Student: The target is a cold shock domain-containing protein from Streptomyces: MPRGTVKWFGPDEGYGVIVRNGGEPDAIVYFSAIQMCCRARGLMTGDKVSFDVMADSEGVRAENVRRTEPGCWASRVDDPP
The starting binder is an antibody Fv: VH: QVQLLESGAELARPGASVKLSCKASGYTFEHYSMQWVRQRPGQGLEWIGAINAEFNIRRYSQKFKGKATLTADTSSSTASMQLSSLASEDSAVYYCARLGRRSGYWGQGTSVTVSS VL: DIQMTQSPSSLSASLGGKVTITCKANQDIENFLAWYQHKPGKGPRLLIYYASTLQSGISSRFSGSGSGRDYSFSISNLEPEDAATYYCLQLLSISYTFGGGTKLEIK

Folding the sequences together gives this model.
């Protein structure tokens, strides 16, 4: 399963960018593609994630995205109140 | 404080192109997408598209694909929109805006008038 | 593209009264919906975000509710300065959509 690190996620914008392991091109992640268990706390810069890769005319995107470090339900130090 | 300062009014002939600019200040420009919105006389607000300058991410409303081209320059904190093949129906006020799920900051609007 | 249907397109109401405006999306937008006020010669002003959360500095006479595809916006105790055009905006993902707008007149 493809893995990567969140480079940026704009909670105000509702999407982000994942740097894929192994030097593959970056993938865009839409809020709707994040697994429901992860949506409550969102994604943040530095999150380790696993996902499926999809490609289309708009580029490379991630689907079924979930945090693996920390896991979806785990609290982060910088979680919003 | 967040400020979005748009370029001045434009008068153009049918078939021409214009480039509108929006200078941002009071926040880290590349951390947010910039939105563009149109309002034709007597009509409602229409979302045109958005650009994230740091990652070269652009999205357009279906209606404006081929009409609008969004660019941005992080060194000058400036977003730009080029409107091509202008027609009278492109006469409108054009806003740049930083629109998000919890925030909304708008420029003052730029008037574009297309007349023969 | 997500479609937003805003109703009514215009309405008139008396000072001190209450009005309600609705927006319906053609898919679940998960409460990612904002309400804006727009007056001639000014930029639009954010009133409510996440369907029901009042923006800082905005009067509690404004309120929002709804979920899924169906959303409502209300103004109570109408004042003359409430005359404006009001818009919903869906912000589910990267592509946004405004509702058609509601022009409010105060008699």
């Amino acid at each position: 399963m493809p893995r990567g690190t969140v480079k940026w996620f704009g909670p105000d914008e509702g999407y982000g960018v994942i740097v894929r392991n192994g030097g593959e091109p970056d993938a865009i992640v839409y809020f709707s593609a994040i697994q429901m268990c992860c949506r409550a706390r969102g994604l943040m810069t530095g999150d380790k994630v696993s996902f499926d890769v999809m490609a289309d005319s708009e580029g490379v995107r991630a689907e079924n995205v979930r945090r693996t470090e920390p896991g979806c339900w785990a609290s982060r130090v910088d979680d919003p109140p | 404080q967040v400020q979005l300062l748009e370029s001045g009014a434009e008068l153009a002939r049918p078939g021409a192109s214009v480039k509108l600019s929006c200078k941002a200040s009071g926040y880290t420009f590349e951390h947010y997408s910039m939105q563009w919105v149109r309002q034709r006389p007597g009509q409602g607000l229409e979302w045109i598209g958005a650009i994230n300058a740091e990652f070269n991410i652009r999205r357009y409303s279906q209606k404006f694909k081929g009409k609008a081209t969004l660019t941005a320059d992080t060194s000058s904190s400036t977003a730009s929109m080029q409107l091509s093949s202008l027609a009278s129906e492109d006469s409108a006020v054009y806003y740049c805006a930083r629109l998000g799920r919890r925030s909304g900051y708008w420029g003052q609007g730029t008037s574009v008038t297309v007349s023969s | 593209d997500i479609q937003m249907t805003q109703s009514p397109s215009s309405l008139s109401a008396s000072l001190g009264g209450k009005v309600t405006i609705t927006c319906k999306a053609n898919q679940d937008i998960e409460n990612f919906l904002a309400w804006y006020q727009h007056k001639p010669g000014k930029g639009p002003r954010l009133l409510i975000y996440y369907a029901s959360t009042l923006q800082s500095g905005i009067s509690s006479r404004f309120s929002g509710s709804g979920s899924g595809r169906d959303y409502s916006f209300s103004i109570s105790n109408l004042e003359p300065e409430d005359a404006a055009t009001y818009y919903c905006l869906q912000l589910l993902s990267i592509s946004y959509t405004f509702g058609g707008g509601t022009k409010l007149e105060i008699k």
Where do they meet?

Tutor: The site spans strand residues K7, W8, G14, Y15, V17, I28 and Y30, loop residues P11, D12, E13 and E58, and helical F31 and S32. Binder residues carry H: or L: for heavy or light chain, numbered sequentially along each; unprefixed residues are the target's. All structures and binding effects here are inferred by computation, not observed.

Student: The first trial is H:N52F/H:R59Q/H:R102L/L:S93P. What is the predicted consequence for binding?

Tutor: Greatly reduced binding, with no reliable pose. In the starting baseline, H:N52 hydrogen-bonds to Y15, H:R59 forms a salt bridge with E58, and H:R102 bonds to D12 through its backbone. Losing polar side chains and stiffening CDR-L3 with proline could both contribute.

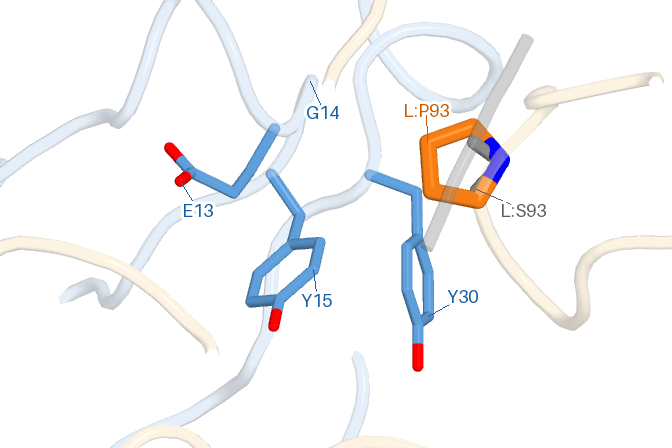
L:S93P near E13, Y15 and Y30, with the old side chain gray, the new one orange and target residues blue. Throughout, dashed lines are the polar contacts of just the one model drawn; the text follows the consensus of the predictions, so the two can differ.

Student: Up, down or flat: modelled binding after H:G100K/H:R101T/H:S103N/L:S93Y?

Tutor: Far down, and the pose is uncertain. The baseline's CDR-H3 holds D12 through the H:R101 backbone and H:S103, while H:R101 also rests against G14 and F31. Threonine may be too short to cover that surface, and replacing glycine may distort the loop.

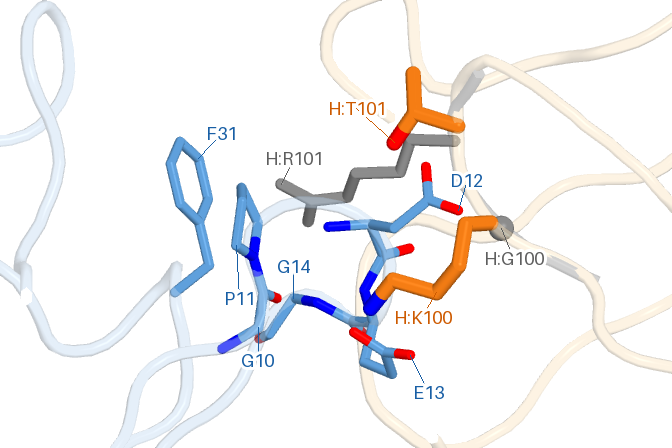
H:R101T and H:G100K near D12, G14 and F31, laid onto the baseline pose.

Student: Does H:S33Y/H:R101G/H:S103W/L:F32L improve predicted binding?

Tutor: No, it makes it much worse, leaving no trustworthy placement. H:S33 in CDR-H1 and H:S103 are small hydrogen-bonding residues, facing E13 and Y15, and D12, respectively. Large rings may not fit there. Meanwhile H:R101 and L:F32, both partners of F31, shrink.

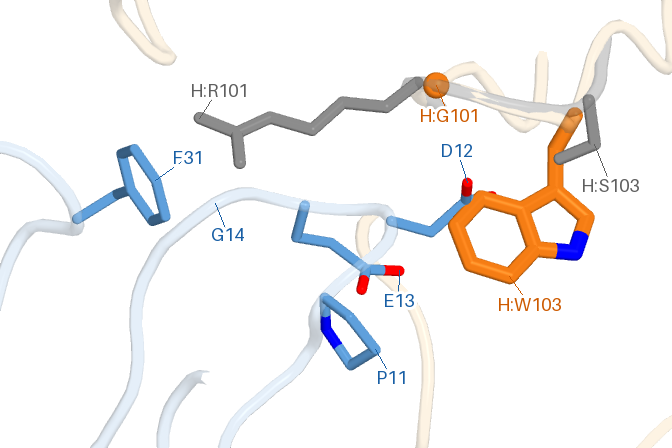
H:R101G and H:S103W near D12, E13 and F31, laid onto the baseline pose.

Student: Is H:R59Q/H:G100L/L:E30Q/L:Y96R expected to bind less well than the baseline?

Tutor: Yes, much less well, with no dependable pose. The glutamines remove the charges that pair H:R59 with E58 and L:E30 with R39. Leucine might crowd CDR-H3 beside D12, and L:Y96 only grazes E13 beforehand. No single mutation can be blamed.

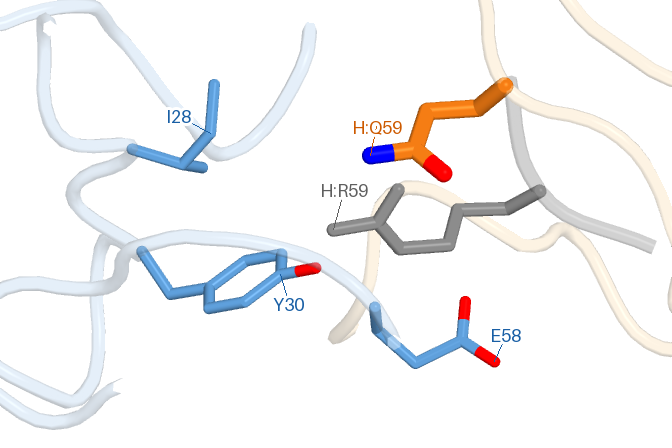
H:R59Q near I28, Y30 and E58.

Student: Does H:F55Q/L:S93N weaken or strengthen the modelled association?

Tutor: Neither, so the baseline stays. In CDR-H2, H:Q55 keeps phenylalanine's contacts with W8 and V17 but loses K7, while L:N93 sits closer against Y30. Elsewhere H:R102 pairs with D79, L:E30 swaps R39 for R41, and H:Y32 leaves E13. A ring at H:55 seems dispensable.

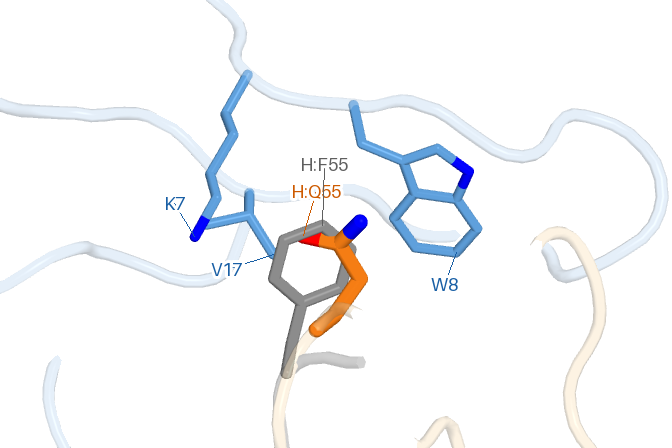
H:F55Q near K7, W8 and V17.

Student: Does H:Y32H/H:S33D make this a better binder in the predictions?

Tutor: Yes, and it becomes the baseline. H:H32 hydrogen-bonds to E13, where tyrosine simply lay against it. H:D33 keeps serine's bonds to E13 and Y15 and fits more closely against both. That snugger fit may outweigh placing an acid near E13 and losing the H:N52 bond to Y15 and the H:R59 bridge to E58.

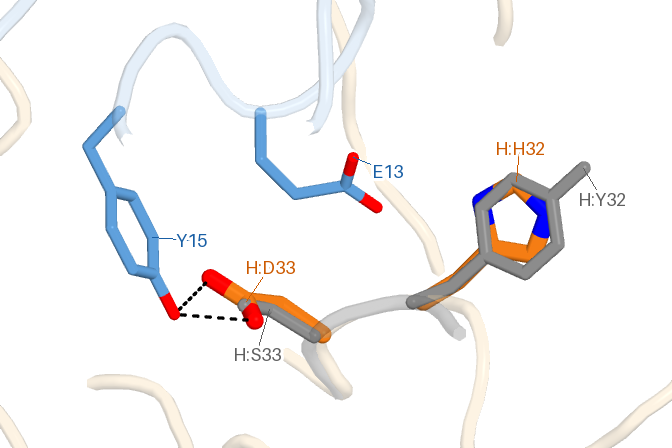
H:S33D and H:Y32H beside E13 and Y15.

Student: What is the computed effect of H:H32Y/H:F55Y/L:Q55A?

Tutor: Reduced binding, in a shifted pose. H:Y32 still bonds to E13, but H:Y55 keeps V17 while losing K7 and W8. H:D33 loses its hold on E13, and L:I94 leaves Y15. New bonds to Y15 and an H:R98 bridge to D12 apparently fail to compensate. L:55 has no consistent contact either way.

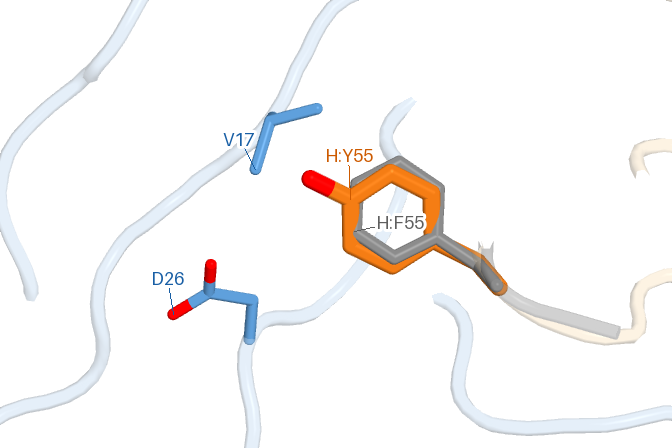
H:F55Y near V17 and D26, with the old binder laid onto the new pose.

Student: After H:R98P/H:R102S/L:Y49R, is predicted binding up, down or flat?

Tutor: Sharply down, without a credible pose. H:R98 only brushes D12, H:R102 offers it a backbone bond and touches P81, and framework L:Y49 makes no lasting contact. Proline may reshape CDR-H3, and removing its arginines could weaken attraction to the acidic loop.

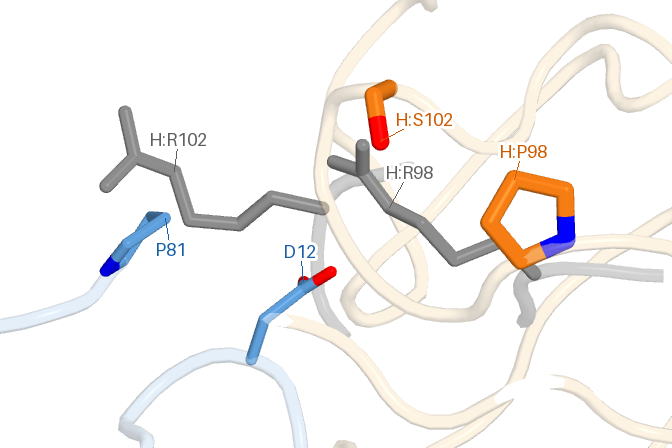
H:R102S and H:R98P near D12 and P81, laid onto the baseline pose.

Student: Is H:H31G/H:E54Q/L:Y96R predicted to improve binding?

Tutor: Yes, and all are carried forward. In CDR-L3, L:R96 hydrogen-bonds to the backbone of D12 and E13, which tyrosine hardly reached. H:G31 and H:Q54 remain marginal, while H:R98 bridges to D12 and H:R59 bonds to Y30. Added positive charge plausibly suits this acidic loop, though L:Y96R also belongs to the fourth trial's unfavorable set.

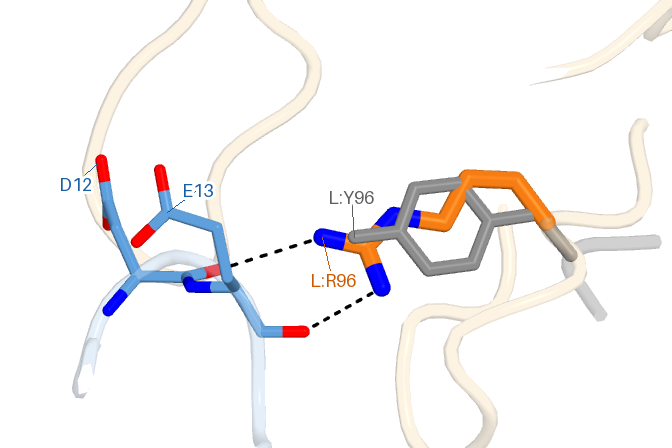
L:Y96R beside D12 and E13.

Student: Does H:G31W/H:D33R/H:F55V/L:F32L bind less well than this baseline in the model?

Tutor: Yes, far less well, and its placement is unresolved. Arginine at H:33 might seem to complement E13, but it could be too long for the space aspartate fills beside Y15. Tryptophan also adds bulk near W8, and the residues meeting V17 and F31 shrink, so the cause stays open.

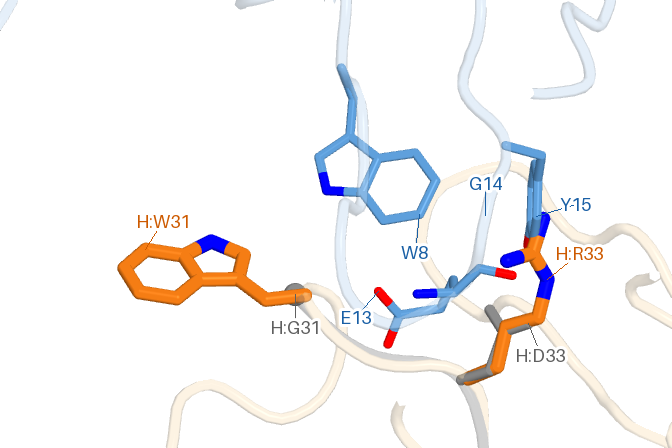
H:D33R and H:G31W near W8, E13 and Y15, laid onto the baseline pose.

Student: Should we expect H:D33Y/H:R59I/H:R102H/H:S103R to weaken or strengthen the association?

Tutor: The prediction is much weaker binding, with no convincing pose. Every replaced residue makes a hydrogen bond in the baseline: H:D33 to E13 and Y15, H:R59 to Y30, and H:R102 and H:S103 to D12. Bulk at H:33 and H:103 may obstruct that network.

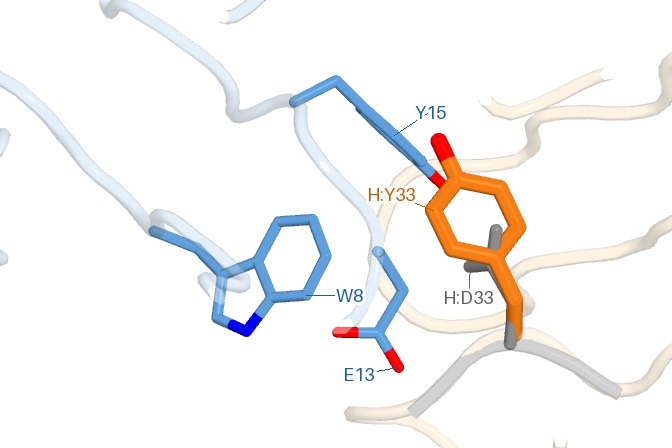
H:D33Y near W8, E13 and Y15, laid onto the baseline pose.

Student: Does H:D33L/H:G100N/H:R102N/L:I94Y make a better predicted binder?

Tutor: No, a far worse one, whose position is unclear. Leucine is near aspartate's size but cannot accept a hydrogen bond from Y15. CDR-H3 also changes beside D12, and tyrosine may crowd the spot where L:I94 meets Y15 and Y30.

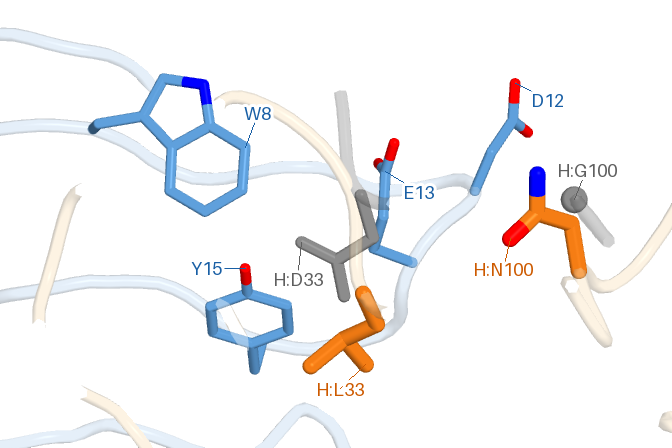
H:D33L and H:G100N near D12, E13 and Y15.

Student: How would you summarise the prediction for H:F55V/H:R101F/L:E30D/L:S93V?

Tutor: Enhanced binding, making it the new baseline. H:F101 retains arginine's backbone bonds to D12 and its contacts with G14 and F31, suggesting that surface coverage matters more there than charge. L:V93 gains Y30, H:V55 keeps W8 and V17, and H:N52 now meets W8. These nonpolar contacts may offset the lost bonds from L:E30 to R39, H:R59 to Y30 and L:R96 to D12.

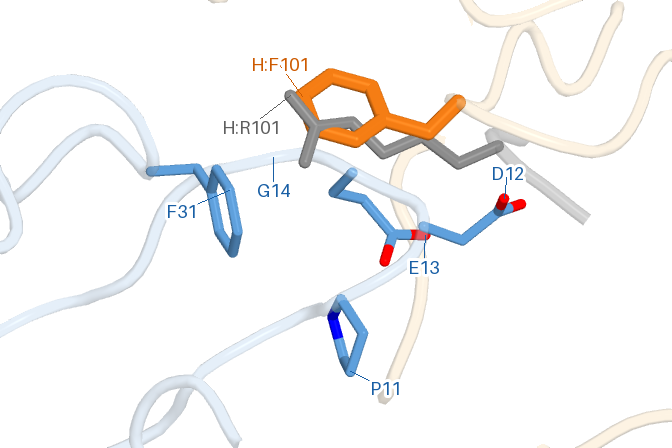
H:R101F near D12, G14 and F31.

Student: Up, down or flat in the model for H:G31H/H:V55F/H:I57M/L:L92I?

Tutor: Down. H:F55 regains K7 and L:I92 settles against S32, while H:31 stays marginal. However, H:M57 loses isoleucine's contact with I28 and only skims Y15, and H:N52 leaves W8. Branched isoleucine may fill that hydrophobic patch better than flexible methionine, though the change is not isolated.

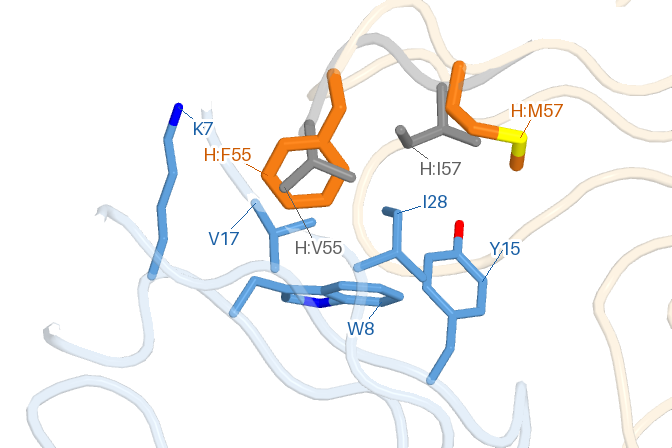
H:V55F and H:I57M near W8, Y15, V17 and I28.

Student: Does H:D33Y/H:F101V improve computed binding?

Tutor: No, it makes it far worse. H:Y33 touches E13 but loses aspartate's hydrogen bonds to E13 and Y15, and H:H32 lets go of E13. H:V101 keeps the backbone bonds to D12 yet no longer reaches G14 or F31. Either loss could matter, and new bonds from H:N52 to Y15 and L:D30 to R41 evidently fall short.

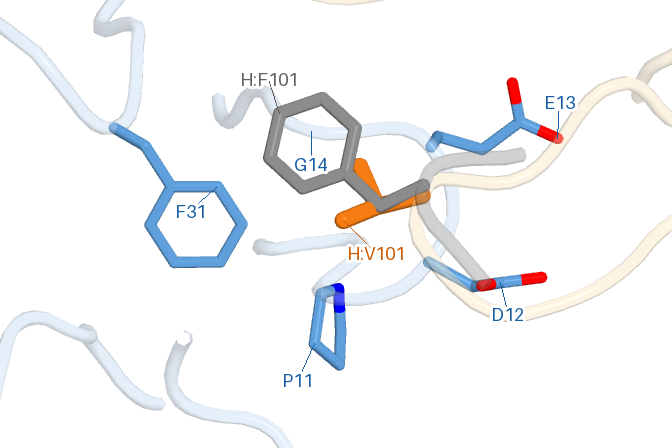
H:F101V near D12, G14 and F31.

Student: Is H:H32N/H:D33H/H:R59K/H:S103N predicted to bind less well than the baseline?

Tutor: Yes, less well. H:N32 loses E13, H:H33 touches it without aspartate's hydrogen bonds, and H:N103 gives up serine's bond to D12. H:R98 also loses its D12 bridge. H:K59 preserves the E58 bridge that H:R59 makes in this baseline, so the weakened hold on the acidic loop is the likelier cause.

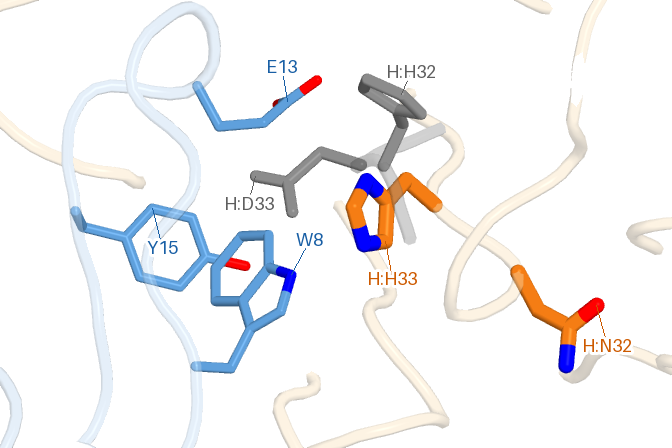
H:D33H and H:H32N near W8, E13 and Y15.

Student: Which design is best overall?

Tutor: The one from the thirteenth trial, with a confidently modelled interface and far better predicted binding than the start: VH: QVQLLESGAELARPGASVKLSCKASGYTFEGHDMQWVRQRPGQGLEWIGAINAQVNIRRYSQKFKGKATLTADTSSSTASMQLSSLASEDSAVYYCARLGFRSGYWGQGTSVTVSS VL: DIQMTQSPSSLSASLGGKVTITCKANQDIDNFLAWYQHKPGKGPRLLIYYASTLQSGISSRFSGSGSGRDYSFSISNLEPEDAATYYCLQLLVISRTFGGGTKLEIK

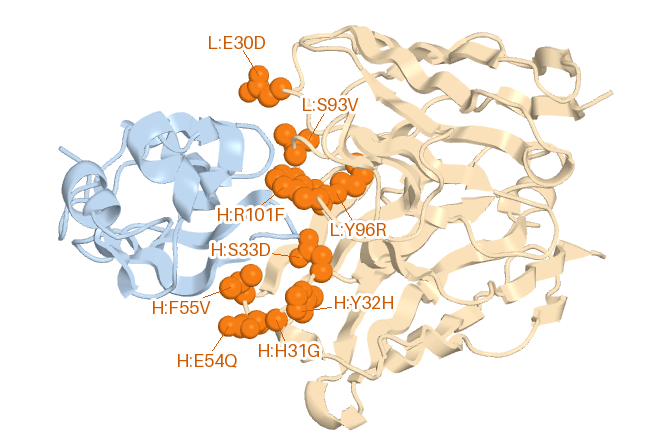
The whole final complex, with the target pale blue, the binder pale orange and side chains that differ from the start as orange spheres.

Student: So what does this target want from a binder?

Tutor: The predictions favor a polar grip on D12 and E13, flanked by nonpolar contacts. D12 takes backbone bonds from H:F101 and H:R102, a hydrogen bond from small H:S103, and a salt bridge from H:R98. E13 bonds with H:H32, H:D33 and L:R96. H:33 seems to need a small side chain that can hydrogen-bond to Y15, such as aspartate or serine.

Around that core, they favor a large side chain at H:101 to cover G14 and F31, with L:F32 alongside. Branched hydrophobic residues suit H:57 against Y15 and I28, and L:93 and L:94 against Y30. Valine suffices at H:55 for W8 and V17, while H:R59 and H:K65 supply positive charge for E58.

They disfavor bulky or nonpolar residues at H:33, small ones at H:101, and replacing H:G100, H:R102 or H:S103. Every trial changed several residues together, so these preferences remain inferences.